# Designing a minibinder against ribosome-binding factor A

The target is ribosome-binding factor A from an unclassified Acidobacteriota bacterium.

Target sequence: MGRTGMKKHDKTAHRIADQIRFLISMKLLRSVKDPRLGFITITHVELNADFRVATVYYTKLGDAGTREETAELLEELKGALRKEVGQHLSLRYVPELRFAYDEMLEMSYGQPSPEE

Starting binder: HESKEEKIKRVKEGLKDESEEGRLFAKRIIAKAKEGSKKAIYLAKIELKYLKKRVDFKNPVILTLLEEILNQ

Structure prediction before any mutation:
Amino acid sequence: MGRTGMKKHDKTAHRIADQIRFLISMKLLRSVKDPRLGFITITHVELNADFRVATVYYTKLGDAGTREETAELLEELKGALRKEVGQHLSLRYVPELRFAYDEMLEMSYGQPSPEE
Amino acid sequence: HESKEEKIKRVKEGLKDESEEGRLFAKRIIAKAKEGSKKAIYLAKIELKYLKKRVDFKNPVILTLLEEILNQ
């Protein structure tokens, strides 16, 4: 007694977001062969409340390629990535994909540094 | 005792009998471990956490070796 719809929606959203992260990660691994772009890593996905928008957070490793070039590549692949999500998930609506560089991650692994 | 490179070789050999998903993600983790930066290791640890939840390895020693590689 006393369960909330918010708790149930959070579990569903989290599960779907993890599935989207996995599908996009696999598609990128199979499709992106450009060494200038380094390793594109999807760190997490956030779905909005109505599951119509998925914000895909990413980062890159290495010095090859700029963050701008990486963002442009993801925009070029957006349609194919969205199609991959729709083909492998049974969703009422296939969410629109938005890409955002994971700025908070850049701060997370830099702390704490045991330089002293 | 066993070096990081020796552990990597054992993982690669063990991956031959594993699923495509297991092979691809484990190889990405190894690549990040070889790159070796703080960022690469941080990302590899996150990816290993997801891999453990997603893929049932036939040989569970693979996951133990990946953890050891990332903590060296």

Every structure and outcome here is a computational prediction, not a laboratory measurement.

## Round 1: D56K

The starting design served as the first baseline, the best design so far. D56K reversed the charge of the binder's Asp56, a loop residue with no lasting target contact. With this edit, predicted binding held steady. Lys56 found no partner either, which probably explains why the charge mattered little. The edit was dropped.

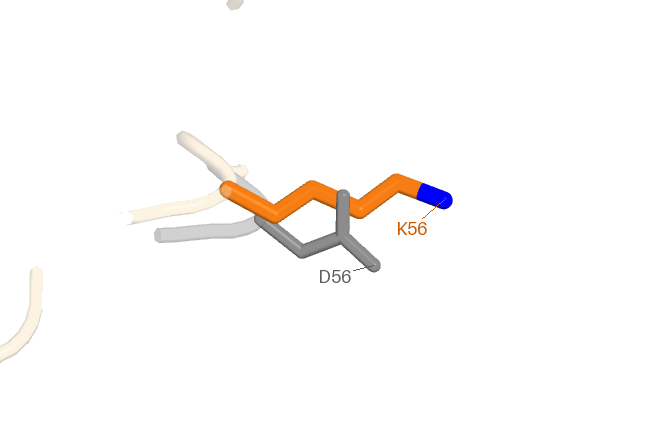
D56K, with no target residue near enough to draw; close-ups show old side chains in gray, new ones in orange and target residues in blue. Here and below, any dashes link polar atoms that lie close in one sampled model; the discussion ignores those that don't recur across predictions.

## Round 2: R28L and K39E

The binder's Arg28, in helix 2, lay against the target's Leu29 and hydrogen-bonded to the Ile40 backbone. Its Lys39, in helix 3, formed a salt bridge with the target's Glu106, hydrogen-bonded to Thr59, Tyr101 and the Lys60 backbone, and touched Leu61 and Tyr109.

With R28L and K39E, the binder was predicted to bind worse, and neither was kept. Leu28 retained only the target's Leu29, and Glu39 only Tyr109. Putting a negative charge near the target's Glu106 and dismantling the lysine's hydrogen bonds was a plausible cause, though the edits were not separated.

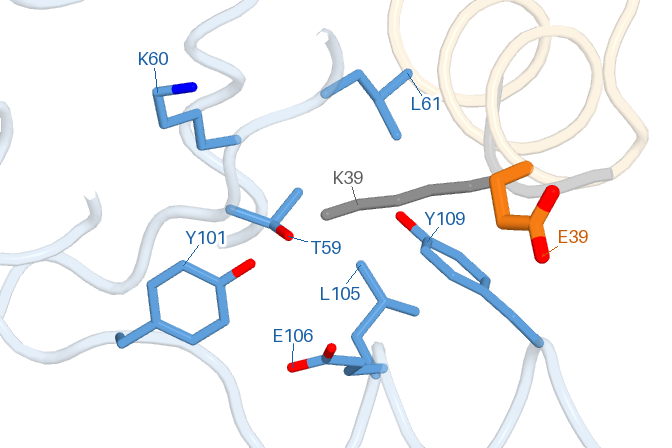
K39E with the target's Thr59, Lys60, Leu61, Tyr101, Leu105, Glu106 and Tyr109.

## Round 3: K32L

K32L replaced a helix 2 lysine that hydrogen-bonded to the target's Thr41 and rested against Leu61. The predicted consequence for complex formation was a large gain, and this design became the baseline.

Leu32 gave up those contacts and met the target's Phe39, while the binder's Glu47 gained a salt bridge with Arg21. A nonpolar side chain probably suited the aromatic surface and avoided the cost of partly burying a charge.

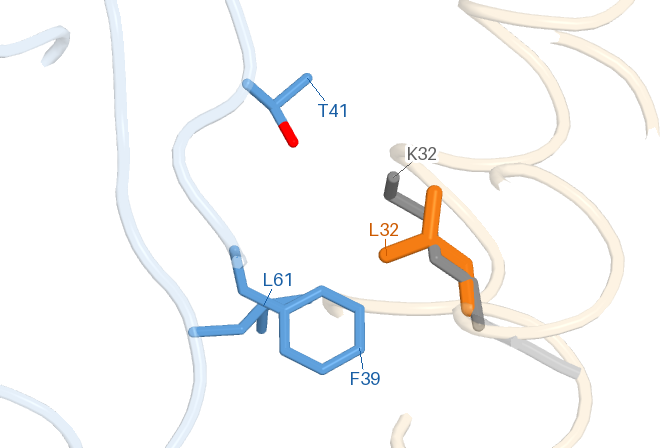
K32L with the target's Phe39, Thr41 and Leu61.

## Round 4: A40I

A40I enlarged a helix 3 alanine that sat against the target's Leu61. When it was modeled, the complex was severely destabilized, and the edit was discarded. No reliable binding arrangement emerged, so new contacts could not be read. The space beside Leu61 may have been too tight for anything much larger than a methyl group.

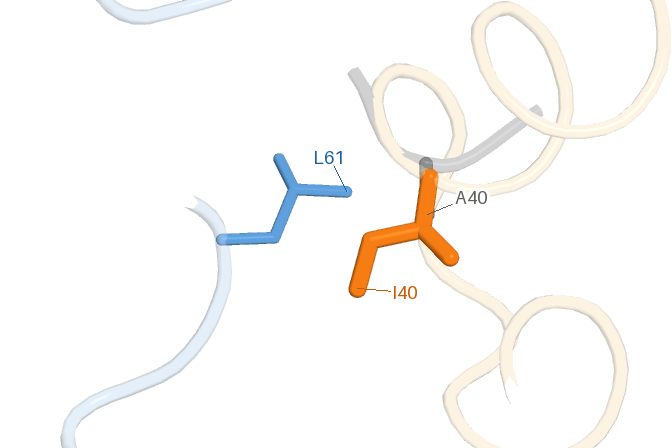
A40I beside the target's Leu61.

## Round 5: E47H

E47H replaced the helix 3 glutamate that paired with the target's Arg21. It made for a much worse predicted binder and was not kept.

His47 lay against the target's Thr41 instead, and the binder's Phe25 lost touch with Ser25. The missing salt bridge may have contributed, but an awkward fit of the histidine ring was also possible.

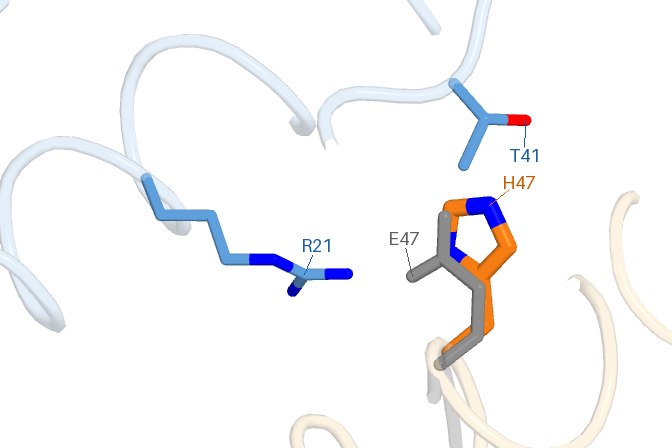
E47H with the target's Arg21 and Thr41.

## Round 6: L24Q and E47I

The binder's Leu24, in helix 2, touched the target's Met26 and Leu29, while its Glu47 paired with Arg21. With L24Q and E47I, predicted binding weakened sharply, and the baseline stood.

The variant had no dependable placement on the target. Glutamine put a polar amide where leucine had covered a hydrophobic patch, and isoleucine could not pair with arginine. This round could not apportion the damage.

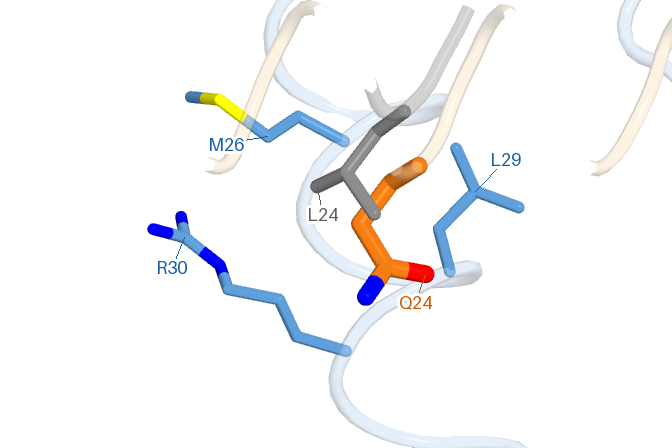
L24Q with the target's Met26, Leu29 and Arg30.

## Round 7: E20R and A40L

The binder's Glu20, in helix 2, formed a salt bridge with the target's Arg30, and its Ala40 adjoined Leu61. With E20R and A40L, the binder was expected to bind far worse, and both were dropped.

The model could not place the variant with confidence. Arg20 may have repelled the target's Arg30, and Leu40 may have caused the crowding suspected in round 4. Either could have been enough.

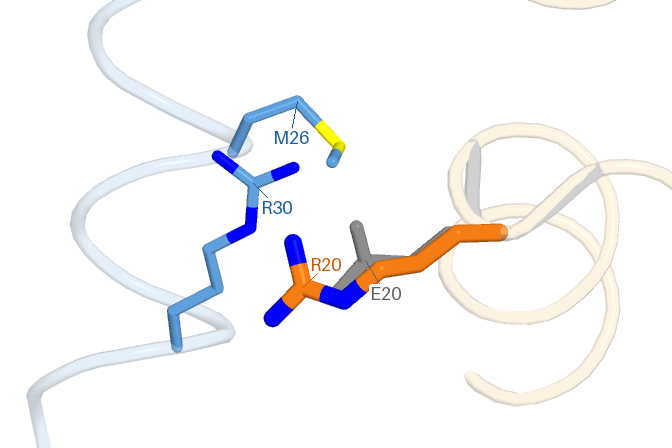
E20R, overlaid on the baseline's pose, with the target's Met26 and Arg30.

## Round 8: K38I and Y50N

Both edits fell in helix 3. The binder's Lys38 leaned on the target's Tyr109, while its Tyr50 touched Asp18 and Arg21 and hydrogen-bonded to the Thr43 backbone. The computed effect of K38I and Y50N on complex formation was a loss, so neither was retained.

Ile38 only grazed the target's Tyr109, Asn50 kept just Arg21, and the binder's Glu47 lost its salt bridge. The shorter side chains probably covered the target less well, though their separate costs were unknown.

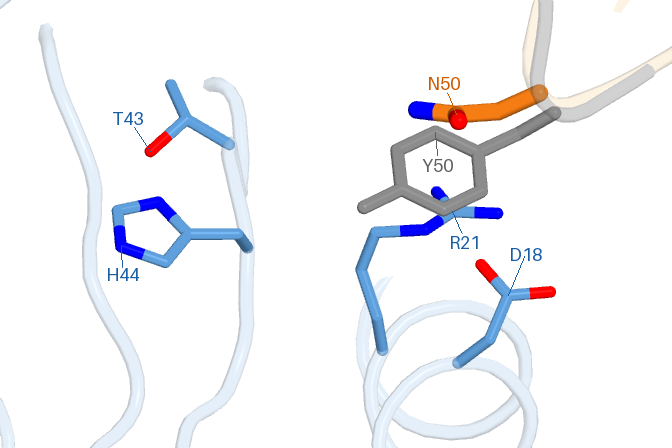
Y50N with the target's Asp18, Arg21, Thr43 and His44.

## Round 9: L32P

L32P put proline in place of the helix 2 leucine that met the target's Phe39. When it was modeled, the complex was strongly destabilized, and Leu32 stayed.

Pro32 merely brushed the target's Leu61. Further along the helix, the binder's Glu21 lost Met26, and its Phe25 lost Ser25 and Leu29. Proline lacks the backbone NH that a helix needs for hydrogen bonding, so these distant losses suggested a distorted helix.

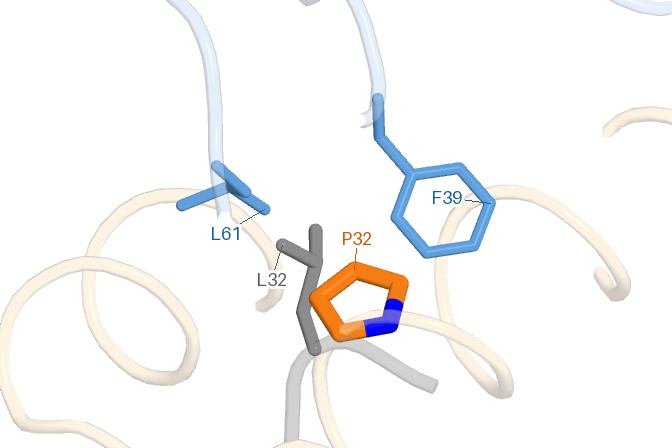
L32P with the target's Phe39 and Leu61.

## Round 10: F25K

The binder's Phe25, in helix 2, nestled among the target's Phe22, Ser25, Met26 and Leu29. F25K made for a worse predicted binder and was set aside.

Lys25 still reached the target's Phe22, Met26 and Leu29, but brought its positive charge close to Arg21. Repulsion, along with the cost of placing a charge on a hydrophobic patch, was the likely reason.

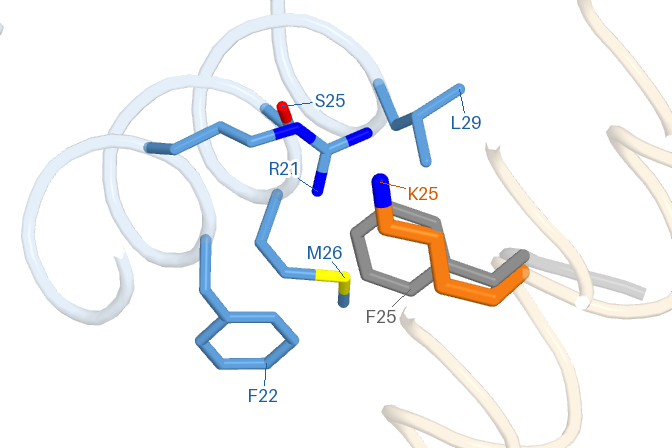
F25K with the target's Arg21, Phe22, Ser25, Met26 and Leu29.

## Round 11: L43S

The binder's Leu43, in helix 3, spanned the target's Thr41, Thr59, Leu61 and Leu105. With L43S, modeled binding weakened greatly, and the edit was rejected.

Ser43 reached only the target's Thr41. The binder's Ile46 moved against Thr43, but that apparently could not make up for the nonpolar surface that the small serine left uncovered.

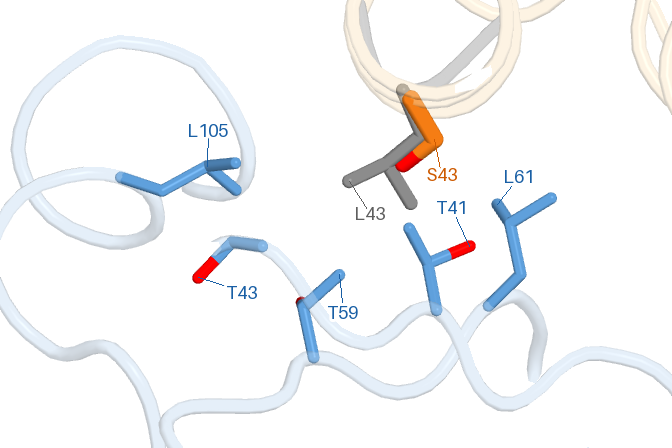
L43S with the target's Thr41, Thr43, Thr59, Leu61 and Leu105.

## Round 12: I46L

The binder's Ile46, in helix 3, made only glancing contact with the target's Thr43. With I46L, the binder was predicted to bind better, and the edit joined the baseline.

Leu46 settled against that threonine. Leucine is the same size as isoleucine but branches farther from the backbone, which probably improved its reach. Its greater preference for helices may also have helped.

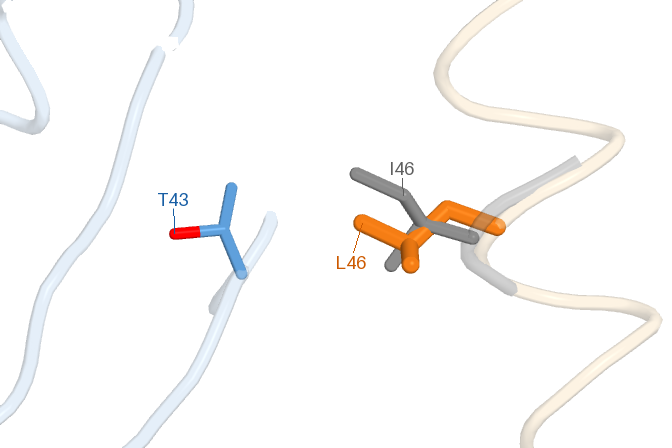
I46L beside the target's Thr43.

## Round 13: E21D

E21D shortened a helix 2 glutamate that lay along the target's Phe22 and Met26. The predicted consequence for the complex was a large loss, so Glu21 stayed.

Asp21 kept those neighbors and even added a salt bridge with the target's Arg30, so the contacts did not explain the result. Aspartate's weaker helix preference was one possibility.

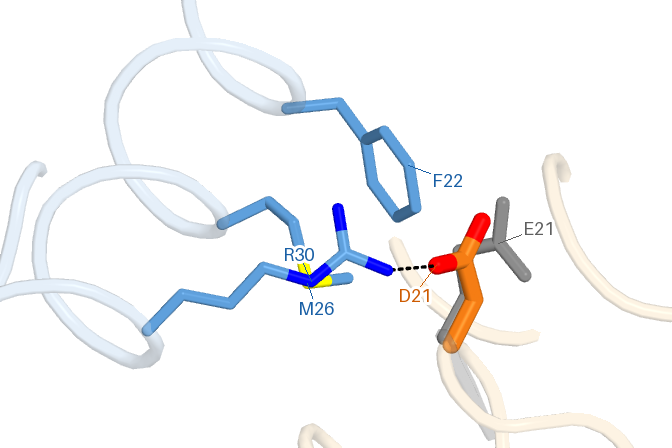
E21D with the target's Phe22, Met26 and Arg30.

## Round 14: Y50L and R54F

Toward the end of helix 3, the binder's Tyr50 touched the target's Arg21 and hydrogen-bonded to the Thr43 backbone, while its Arg54 rested on Phe22. When Y50L and R54F were modeled, the complex was stabilized, and both entered the baseline.

Leu50 contacted the target's Arg21 and Phe22, and Phe54 covered Asp18, Gln19 and Phe22. The binder's Val55 also reached Phe22, and its Glu21 paired with Arg30. Enclosing the target's Phe22 in nonpolar side chains seemed to outweigh several losses, including the Glu47 salt bridge and the binder's Lys39 hydrogen bond to Tyr101. Neither edit could be credited alone.

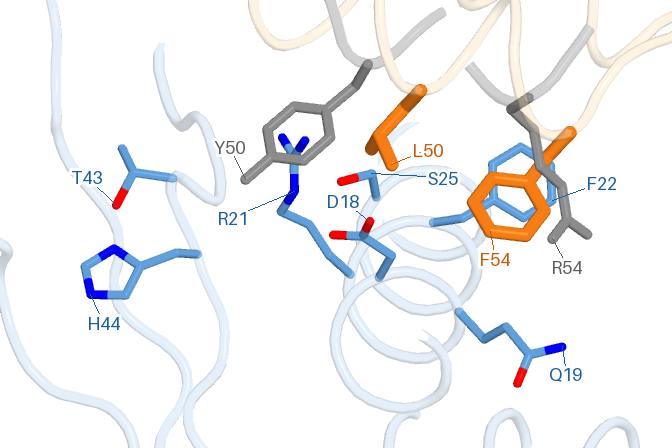
Y50L and R54F with the target's Asp18, Gln19, Arg21, Phe22, Ser25, Thr43 and His44.

## Round 15: F25I and E47I

The binder's Phe25 still sat among the target's Phe22, Ser25, Met26 and Leu29, while its Glu47 now rested on Thr41. F25I and E47I made for an essentially unchanged predicted binder and were not adopted.

Ile25 kept the target's Phe22 and Met26, and Ile47 kept Thr41. The binder's Leu24 lost Leu29, and its Arg28 lost the bond to the Ile40 backbone. Staying nonpolar may have sufficed at position 25, and Glu47 had no salt bridge left to lose, although opposing effects could have canceled.

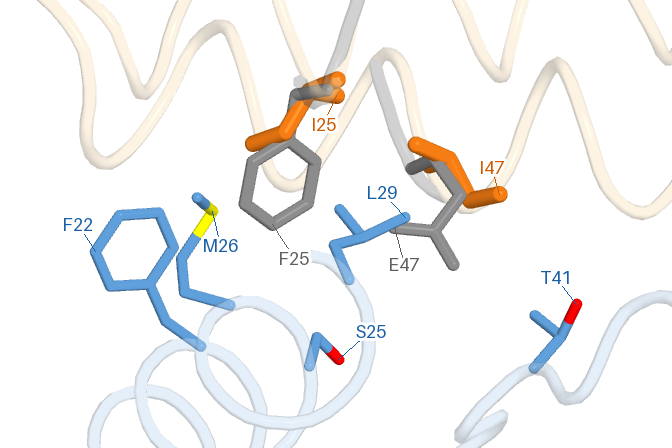
F25I and E47I with the target's Phe22, Ser25, Met26, Leu29 and Thr41.

## Round 16: Y42M

The binder's Tyr42, in helix 3, lay against the target's Leu105 and Tyr109. With Y42M, predicted binding stayed about level, and the baseline was retained.

Met42 reached the same residues, although the binder's Lys38 lost Tyr109. The site appeared to accept a sizable nonpolar side chain without requiring a ring.

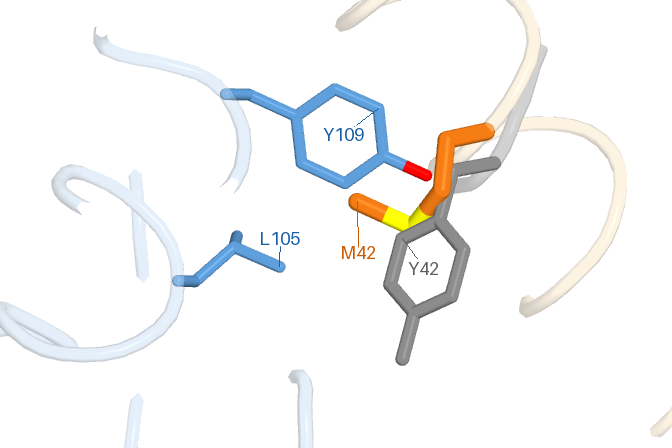
Y42M with the target's Leu105 and Tyr109.

## Round 17: R28H

The binder's Arg28 touched the target's Leu29 and Phe39 and hydrogen-bonded to the backbone of Gly38 and Ile40. With R28H, the binder was expected to bind about equally well, and the edit was not carried forward.

His28 kept the packing and hydrogen-bonded to the target's Thr41 instead. The binder's Leu43 regained Leu61 as its Glu35 lost it. One polar attachment apparently substituted for another.

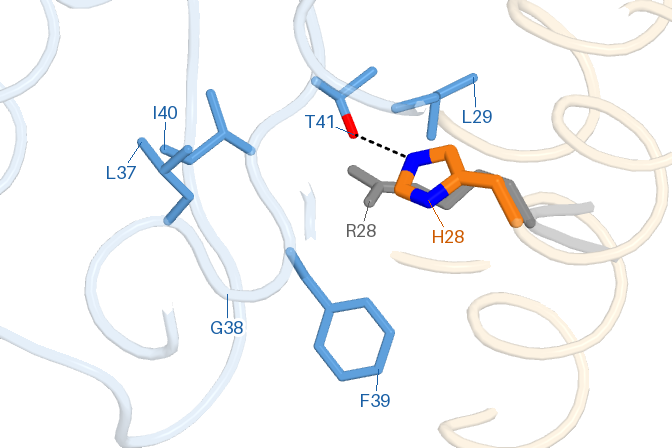
R28H with the target's Leu29, Leu37, Gly38, Phe39, Ile40 and Thr41.

## The final design

The best design came from round 14 and carried K32L, I46L, Y50L and R54F. It was predicted to bind far better than the starting design, with a confidently modeled interface.

Final binder: HESKEEKIKRVKEGLKDESEEGRLFAKRIIALAKEGSKKAIYLAKLELKLLKKFVDFKNPVILTLLEEILNQ

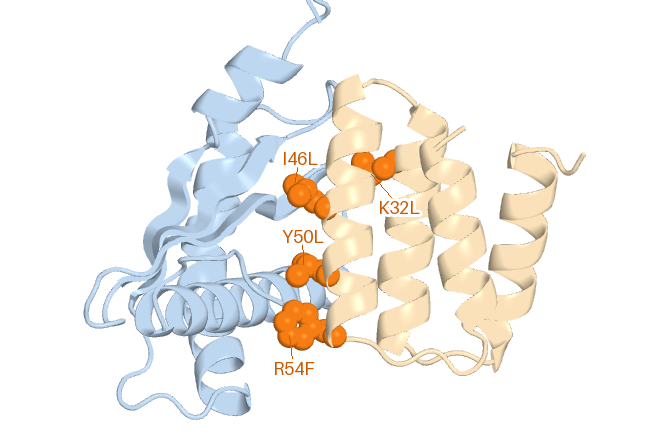
The final complex, with the target in pale blue, the binder in pale orange and the side chains that differ from the start as orange spheres.

## What this target wants

The predictions favored nonpolar coverage from binder helices 2 and 3. Binder positions 24 and 25 suited hydrophobic side chains over the target's Phe22, Met26 and Leu29, and Leu50 with Phe54 enclosed Phe22 further. Leucine was favored at 43, against the target's Thr41 and Thr59, and at 46, against Thr43. It also gave a large gain at 32, although its contact with Phe39 was not evident in the final model. Position 42 accepted tyrosine or methionine.

Polar contacts in the best model matched the target's charges: the binder's Glu20 and Glu21 paired with Arg30, Lys39 with Glu106, and Lys53 with Asp18. Position 28 accepted arginine or histidine, each able to both pack and hydrogen-bond.

The predictions disfavored bulk at binder position 40, proline at 32, serine at 43, lysine at 25, histidine at 47 and aspartate at 21. Charge reversal at 20 or 39, glutamine at 24 and shorter side chains at 38 also looked risky, as did asparagine at 50, but these were tested only alongside other edits.